Engineer: The target is a methylated-DNA--protein-cysteine methyltransferase from Bacillales, a DNA repair protein. Its sequence is: MEFEIIYWSLLEHEGWNLYLAATAKGLCFVGSQNQPFEELSLWAEKHFPGSTLIQNNEKLQLYVEELMEYFQGKRRTFTIPSDYHGTAFQVAVWKALCEIPYGETKSYSDIANHIQKPAAVRAVGTAIGANPVLITVPCHRVIGKNGKLTGFRGGLEMKKRLLELERESMSVTT

The starting binder is a nanobody, numbered sequentially rather than by an antibody scheme: QVQLQESGGGLVQAGGSLRLSCAASGNPESLKLMGWYRQAPGKEREFVAAIFIRGLRVYADSVKGRFTISRDNAKNTVYLQMNSLKPEDTAVYYCASGFGEYWGQGTQVTVSS

The predicted pose of the binder on its target:
């Protein structure tokens, strides 16, 4: 029995190469920079067993457009719907990440305090690293007090690039 | 350390159907992802469809809606139901596992007008 159809598209924009996927309810996956289709397919096998991945640029068009605007420095907030798939704890963490303003950063302890679980900093870090929807759930805006970039699925280089993009956009007055 | 044996190829008129089978044995880790590729004369081998052990399916755009991939995990066998066949589907069809790490010897599918 087919459980669900997951639509996907590849965003290629000015050196960014990211797979995106959405269910009928919204964006469920934003991939790591320059990673192969297998990152998406293995994730979907784990979280949507029995489903079908189908390429459909039209169904993903709005998501791609908002991300392109973000990369151009023209968009600081997203209006696209999200469809989070994770434990209740993970979803609580990811929602807390979405409250970090563009161009700002928070510590892992800040996130743990925000969800009213200050003793769970390590578990928060693990949940941040498990974020399936990079960028629109802005896990890149969380940094460690020791300077280590743990918990970011997209890797250190992608995290630095996103932080620099936001910093540079905040510096420009037009 | 994977063995793959295709069957079910043949000659069929356009609009017809065929069902390919691939019996697999070997390292269970390499059998978690299984699928089909095809190669027409003078062309490069191309992806057709894949199915993961937990049932996630992926199809090439050219066959979606016409082909259905399935698997019987108890028999380690993968099936490709090919409906509404077209002459451009003519190719040798290869069973594959592990993102193309292992290949069968292929089975010929010929679709005539």
């Amino acid at each position: 029995m087919e459980f669900e159809i997951i639509y996907w598209s590849l965003l290629e924009h000015e050196g960014w190469n990211l797979y995106l996927a959405a269910t009928a309810k919204g964006l469920c996956f934003v991939g790591s920079q320059n990673q192969p289709f297998e990152e998406l397919s293995l994730w979907a096998e784990k979280h949507f067993p029995g489903s079908t991945l189908i390429q459909n640029n039209e169904k993903l068009q709005l998501y791609v457009e908002e991300l392109m605007e973000y990369f151009q420095g023209k968009r600081r907030t997203f209006t696209i719907p999200s469809d989070y798939h994770g434990t209740a704890f993970q979803v609580a963490v990811w929602k807390a990440l979405c409250e970090i303003p563009y161009g700002e950063t928070k510590s892992y302890s800040d996130i743990a305090n925000h969800i009213q679980k200050p003793a769970a900093v390590r578990a928060v870090g693990t949940a941040i690293g498990a974020n399936p929807v990079l960028i629109t759930v802005p896990c890149h805006r969380v940094i460690g007090k020791n300077g280590k970039l743990t918990g970011f699925r997209g890797g250190l280089e992608m995290k630095k690039r996103l932080l620099e993009l936001e910093r540079e956009s905040m510096s420009v007055t037009t | 350390q994977v063995q793959l044996q295709e069957s079910g190829g043949g000659l069929v008129q356009a609009g017809g159907s065929l069902r390919l089978s691939c019996a697999a044995s070997g390292n269970p880790e390499s059998l978690k992802l299984m699928g089909w590729y095809r190669q027409a004369p003078g062309k490069e081998r191309e992806f057709v469809a894949a199915i993961f052990i937990r049932g996630l399916r992926v199809y090439a755009d050219s066959v979606k809606g016409r082909f259905t991939i399935s698997r019987d995990n108890a028999k380690n066998t993968v099936y490709l139901q090919m409906n509404s066949l077209k002459p451009e589907d003519t190719a040798v069809y290869y069973c594959a596992s592990g993102f193309g790490e292992y290949w069968g010897q292929g089975t010929q599918v010929t679709v005539s007008s």

Where does it sit?

Analyst: Against the target's helical stretch from Phe37 to Lys46, the following loop, and the strand around Leu53, mostly through its CDR2. Every structure and outcome here is computed, and none is measured. Each mutant is compared with the template, the best design so far.

Engineer: What's the binding verdict on p.Gly55Asp + p.Phe99Pro?

Analyst: Unfavorable, with much weaker predicted binding. Binder Gly55 in CDR2 grazes target Glu45, and Phe99 in CDR3 rests on target Glu38. The mutant has no reliable pose. Aspartate may repel Glu45, and proline removes an aromatic surface.

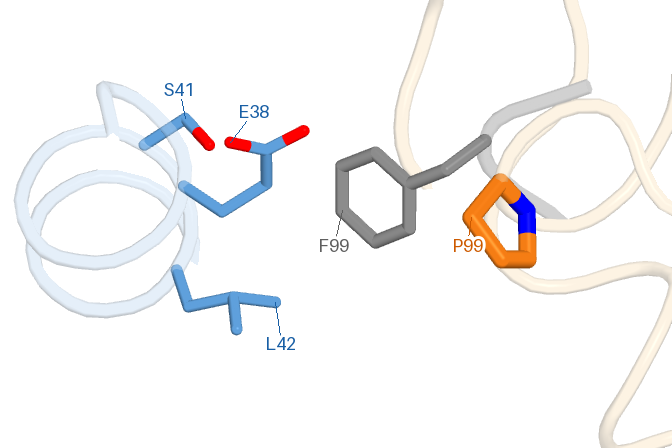
p.Phe99Pro overlaid on the template's pose near target Glu38, Ser41 and Leu42, with the old side chain gray, the new orange and the target blue. Here and below, any dashes link polar atoms that lie close in one sampled model; the text counts only contacts that most of the models share.

Engineer: Does p.Ile53Lys + p.Phe99Tyr weaken or strengthen binding?

Analyst: It weakens predicted binding greatly. Lysine at binder position 53 in CDR2 only brushes target Glu45, as isoleucine does, forming no salt bridge. Tyr99 loses the hold on target Glu38. Either substitution could be responsible.

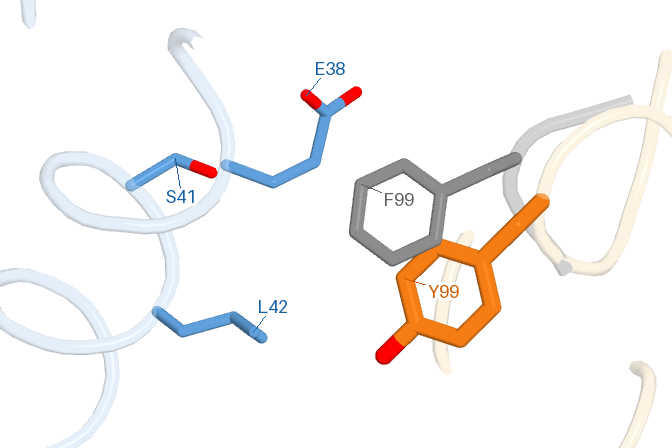
p.Phe99Tyr beside target Glu38, Ser41 and Leu42.

Engineer: Is p.Glu29Phe + p.Gly98Ala better, worse or a tie?

Analyst: Far worse, by prediction. Neither binder Glu29 in CDR1 nor Gly98 in CDR3 consistently touches the target, yet the pose becomes uncertain. The contacts don't explain this.

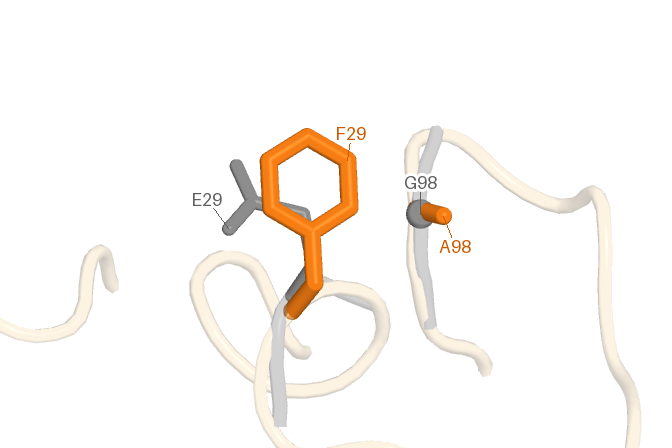
p.Glu29Phe + p.Gly98Ala overlaid on the template's pose, with no target residue close enough to draw.

Engineer: Would p.Leu56Val + p.Phe99Tyr be a step backward?

Analyst: Yes, predicted binding worsens sharply. Binder Leu56 in CDR2 nestles among target Ser41, Ala44, Glu45, Ser51 and Leu53. The mutant finds no dependable placement. Shorter valine may underfill that hollow, though position 99 changes too.

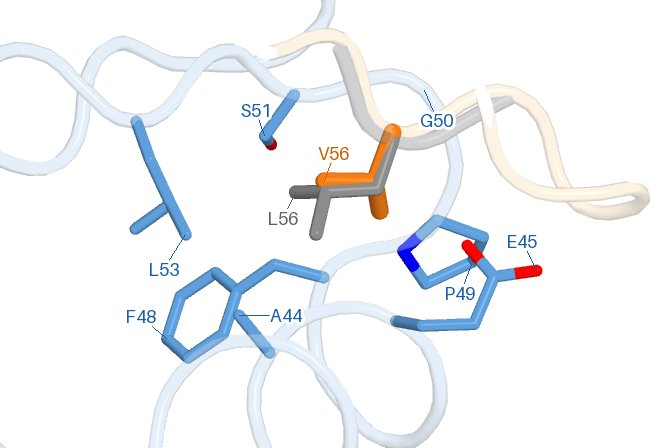
p.Leu56Val overlaid on the template's pose near target Ala44, Glu45 and Leu53.

Engineer: How would you classify binding with p.Arg54Lys + p.Gly55Asn?

Analyst: Decreased, in the prediction. Binder Lys54 in CDR2 keeps arginine's contacts with target Glu45, Pro49 and Gly50, but loses the hydrogen bond to the Lys46 backbone, perhaps through shorter reach. Asn55, like glycine, only skims the target.

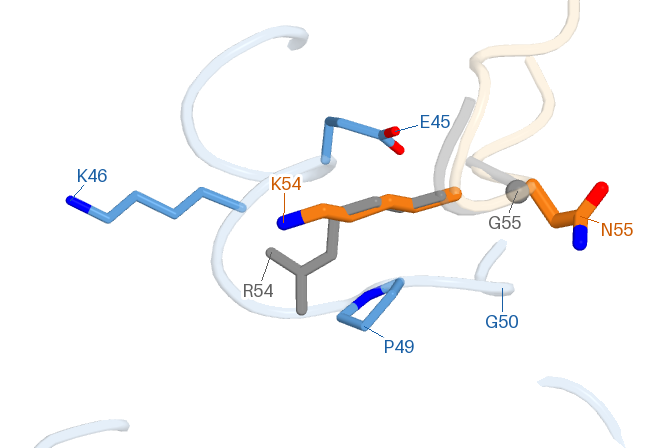
p.Arg54Lys + p.Gly55Asn beside target Glu45, Lys46, Pro49 and Gly50.

Engineer: What's the verdict on p.Leu56Pro + p.Phe99Tyr?

Analyst: Unfavorable: far weaker computed binding, with no settled pose. Binder Leu56 also hydrogen-bonds to target Glu45 through its backbone. Proline lacks both the amide hydrogen and leucine's reach, which may matter alongside the change at 99.

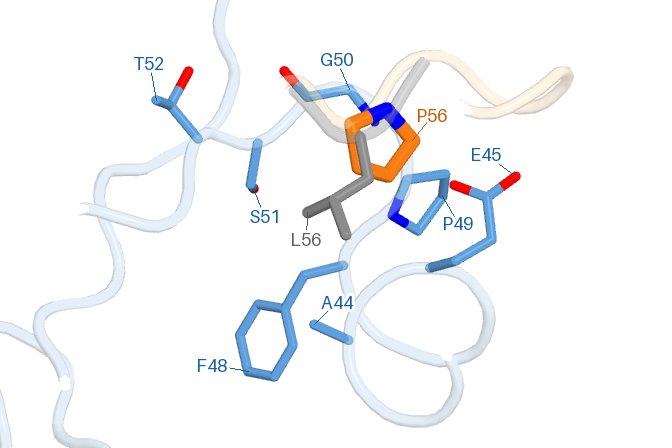
p.Leu56Pro overlaid on the template's pose near target Ala44, Glu45 and Ser51.

Engineer: Does p.Ile53Leu + p.Leu56Ile weaken or strengthen binding?

Analyst: It weakens predicted binding considerably. Both substitutions preserve size and hydrophobicity, yet no trustworthy pose emerges. Binder Ile53 hardly meets the target, so I suspect that branching next to the backbone fits poorly in Leu56's hollow.

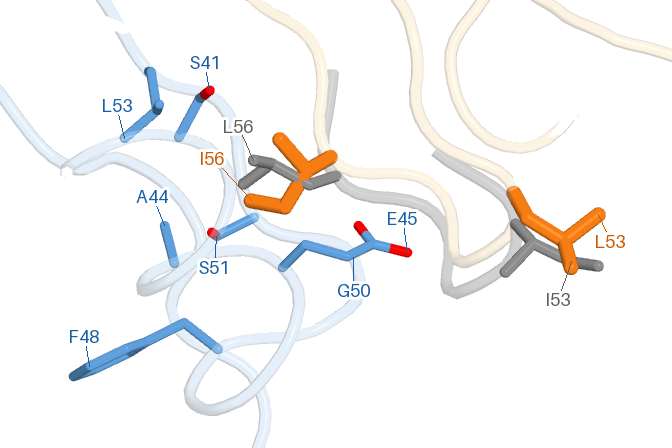
p.Ile53Leu + p.Leu56Ile near target Ser41, Ala44, Glu45 and Leu53.

Engineer: Better, worse or a tie for p.Leu56Tyr + p.Arg57Tyr?

Analyst: Much worse, as modelled. Binder Arg57 in CDR2 pairs its backbone with target Ser51 and Leu53 and leans on Thr52. The mutant's placement is unresolved. A ring at 56 may crowd the hollow and disturb that pairing.

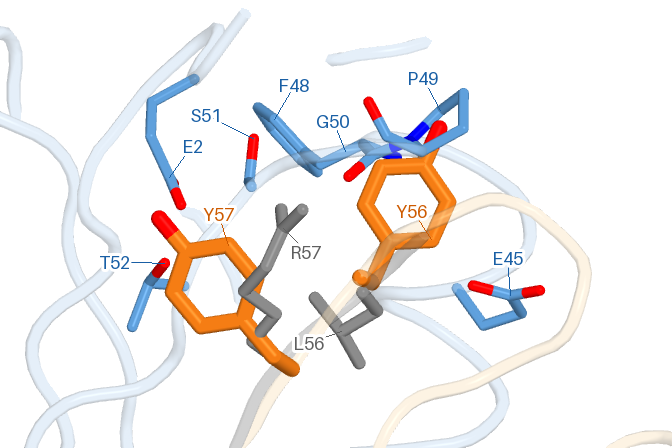
p.Leu56Tyr + p.Arg57Tyr overlaid on the template's pose near target Glu45, Ser51 and Thr52.

Engineer: Would p.Ser30Asp + p.Val58Ile be a step backward?

Analyst: No, it's a predicted step forward, and this mutant becomes the template. Binder Ile58 in CDR2 lies against target Phe37 and Leu53, as valine does, and its extra carbon may fill that hydrophobic patch better. Position 30 in CDR1 has no lasting contact either way, but an indirect contribution remains possible.

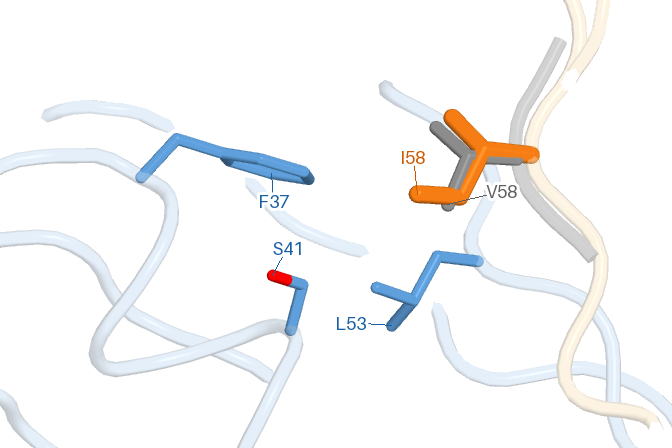
p.Val58Ile beside target Phe37, Ser41 and Leu53.

Engineer: How do you classify binding with p.Leu56Lys + p.Tyr59Gln?

Analyst: Greatly decreased in the model, with no credible pose. Lysine would put a charge in binder Leu56's partly nonpolar hollow, which is probably costly. Glutamine also removes the CDR2 ring resting on target Thr52.

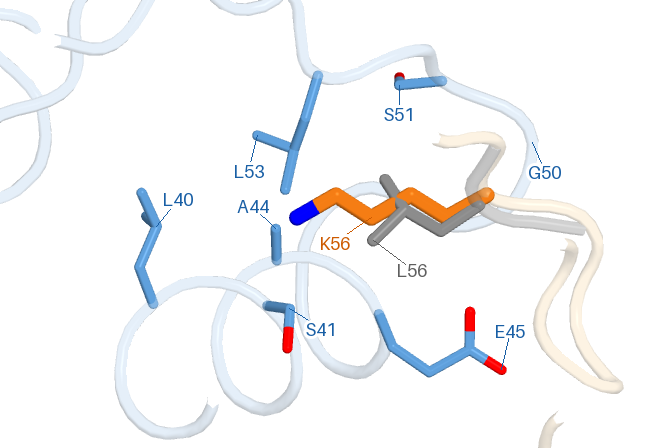
p.Leu56Lys overlaid on the template's pose near target Ser41, Ala44 and Leu53.

Engineer: What's the verdict on p.Gly55Pro + p.Leu56Tyr?

Analyst: Unfavorable, with far weaker binding expected and the pose in doubt. Proline may restrict the binder's turn beside target Gly50, while tyrosine again puts bulk where leucine fits.

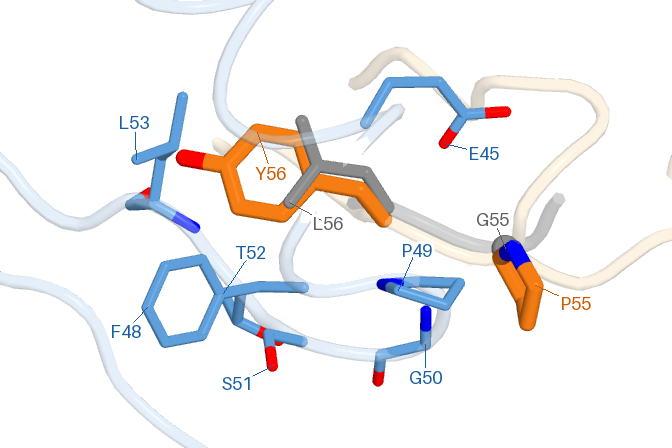
p.Gly55Pro + p.Leu56Tyr overlaid on the template's pose near target Glu45, Gly50 and Ser51.

Engineer: Does p.Phe52Ile + p.Leu56Pro weaken or strengthen binding?

Analyst: It weakens predicted binding severely. Binder Phe52 in CDR2 covers target Ser41, Leu42 and Glu45. Losing both its ring and Leu56 probably strips much of the helix packing, and no clear pose remains.

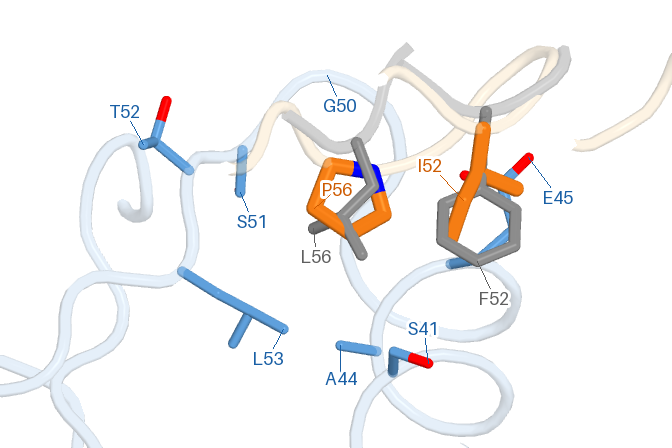
p.Phe52Ile + p.Leu56Pro overlaid on the template's pose near target Ser41, Ala44 and Glu45.

Engineer: Is p.Arg54Asn + p.Leu56Gln better, worse or a tie?

Analyst: Far worse in the prediction, without a reliable placement. The binder's new asparagine probably can't span target Glu45 to Pro49 as arginine does, and glutamine makes the side chain facing target Ala44 and Leu53 polar.

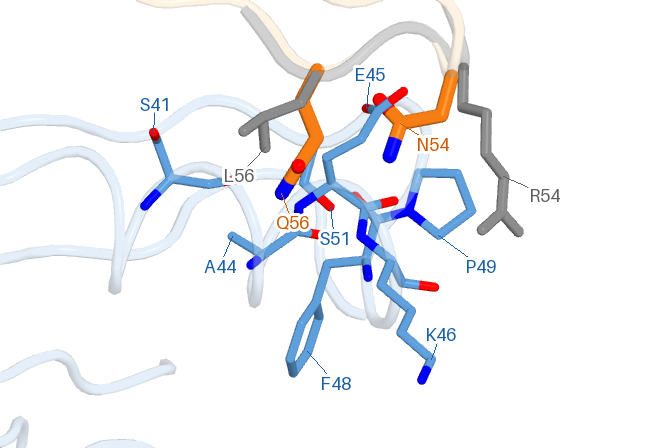
p.Arg54Asn + p.Leu56Gln overlaid on the template's pose near target Ala44, Glu45 and Lys46.

Engineer: Would p.Phe52Arg + p.Arg54Ala be a step backward?

Analyst: Yes, a large predicted one, leaving the pose undetermined. Both binder residues normally lie against target Glu45. Arginine at 52 offers it an opposite charge, but that apparently can't make up for losing the ring and the long side chain at 54.

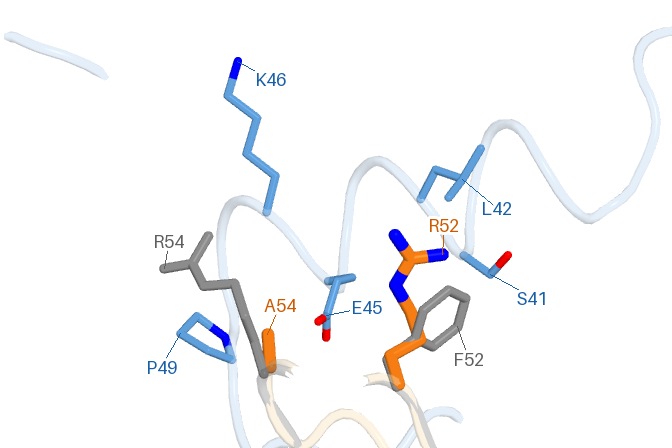
p.Phe52Arg + p.Arg54Ala overlaid on the template's pose near target Leu42, Glu45 and Lys46.

Engineer: How would you classify binding with p.Gly55Ser + p.Arg57Val?

Analyst: Sharply decreased, as computed, with no convincing pose. In this template, binder Arg57 hydrogen-bonds to the backbone of target Gly50, which valine's side chain can't do. Serine may also strain the turn at 55.

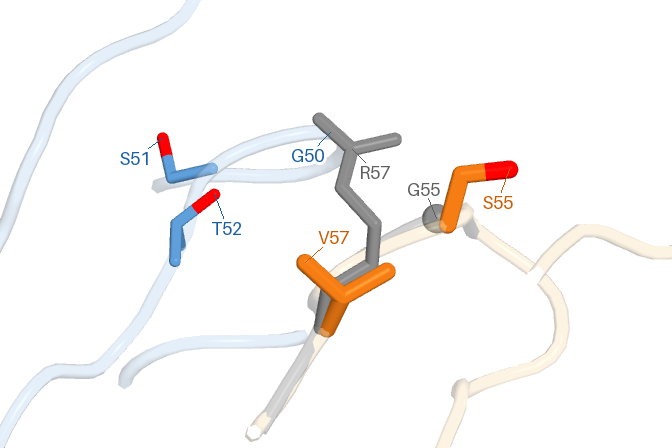
p.Gly55Ser + p.Arg57Val near target Gly50, Ser51 and Thr52.

Engineer: What's the verdict on p.Phe52Met + p.Phe99Tyr?

Analyst: Unfavorable: weaker predicted binding. Binder Met52 keeps target Ser41 and Glu45 but loses Leu42, suggesting that a ring covers the helix better. Tyr99 retains target Glu38 here. The backbone hydrogen bond to Glu45 shifts from binder Leu56 to Ile53 and Gly55.

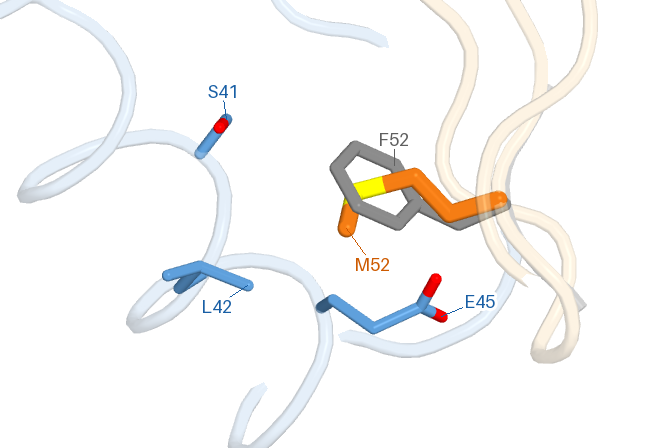
p.Phe52Met beside target Ser41, Leu42 and Glu45.

Engineer: Does p.Phe52Asn + p.Arg57Gly weaken or strengthen binding?

Analyst: It weakens expected binding markedly, and no stable placement appears. Small, polar asparagine is probably a poor cover for target Leu42, while glycine may loosen the binder strand that pairs with target Ser51 and Leu53.

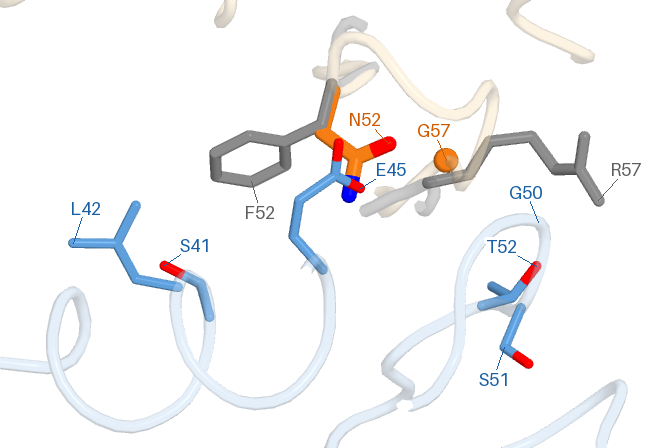
p.Phe52Asn + p.Arg57Gly overlaid on the template's pose near target Leu42, Gly50 and Ser51.

Engineer: Better, worse or a tie for p.Phe52Tyr + p.Tyr59Val?

Analyst: Far better by prediction, making it the new template. Binder Tyr52 keeps phenylalanine's packing and adds a hydrogen bond to target Ser41. Val59, a good strand former, still touches target Thr52 and gains a backbone bond with Leu53. Binder Asp61 now meets target Ile54 and Phe99 reaches Phe37, while Arg54 gives up Pro49 and Gly50. Both substitutions plausibly help, but neither is isolated.

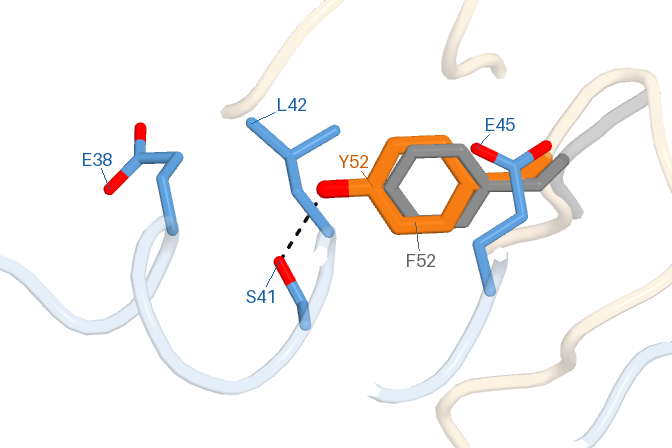
p.Phe52Tyr beside target Glu38, Ser41, Leu42 and Glu45.

Engineer: Which design is best overall?

Analyst: That one, carrying p.Ser30Asp + p.Phe52Tyr + p.Val58Ile + p.Tyr59Val. Its modelled interface is confident, and its predicted binding far exceeds the starting design's: QVQLQESGGGLVQAGGSLRLSCAASGNPEDLKLMGWYRQAPGKEREFVAAIYIRGLRIVADSVKGRFTISRDNAKNTVYLQMNSLKPEDTAVYYCASGFGEYWGQGTQVTVSS

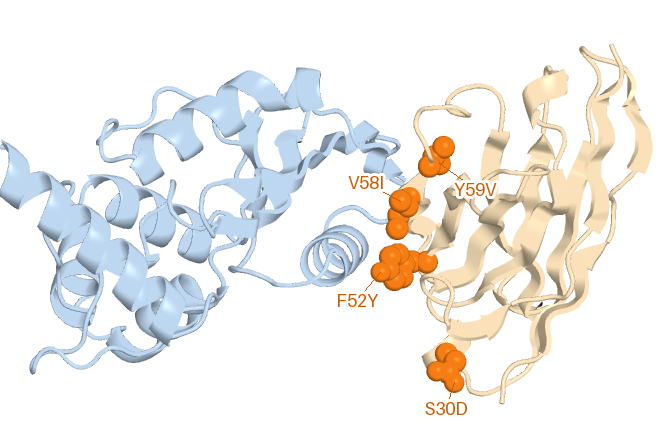
The final complex, with the target pale blue, the binder pale orange and the substituted side chains as orange spheres.

Engineer: What does this target want from a binder?

Analyst: The predictions favor a CDR2 that packs against the helix and pairs with the strand. That means an aromatic at binder position 52, preferably tyrosine, over target Ser41 and Leu42, leucine at 56 in the hollow, and isoleucine at 58 against target Phe37 and Leu53. Binder Arg57 and Val59 supply backbone pairing, Arg54 lies along target Glu45, and Gly55 keeps the turn compact. At the edges, binder Phe99 covers target Phe37 and Glu38, while framework Lys64 hydrogen-bonds to target Tyr7.

The predictions argue against losing the ring at 52 or replacing Arg54, Gly55, Leu56, Arg57 or Phe99, even conservatively. Since the substitutions all come in pairs, each single-position preference remains an inference.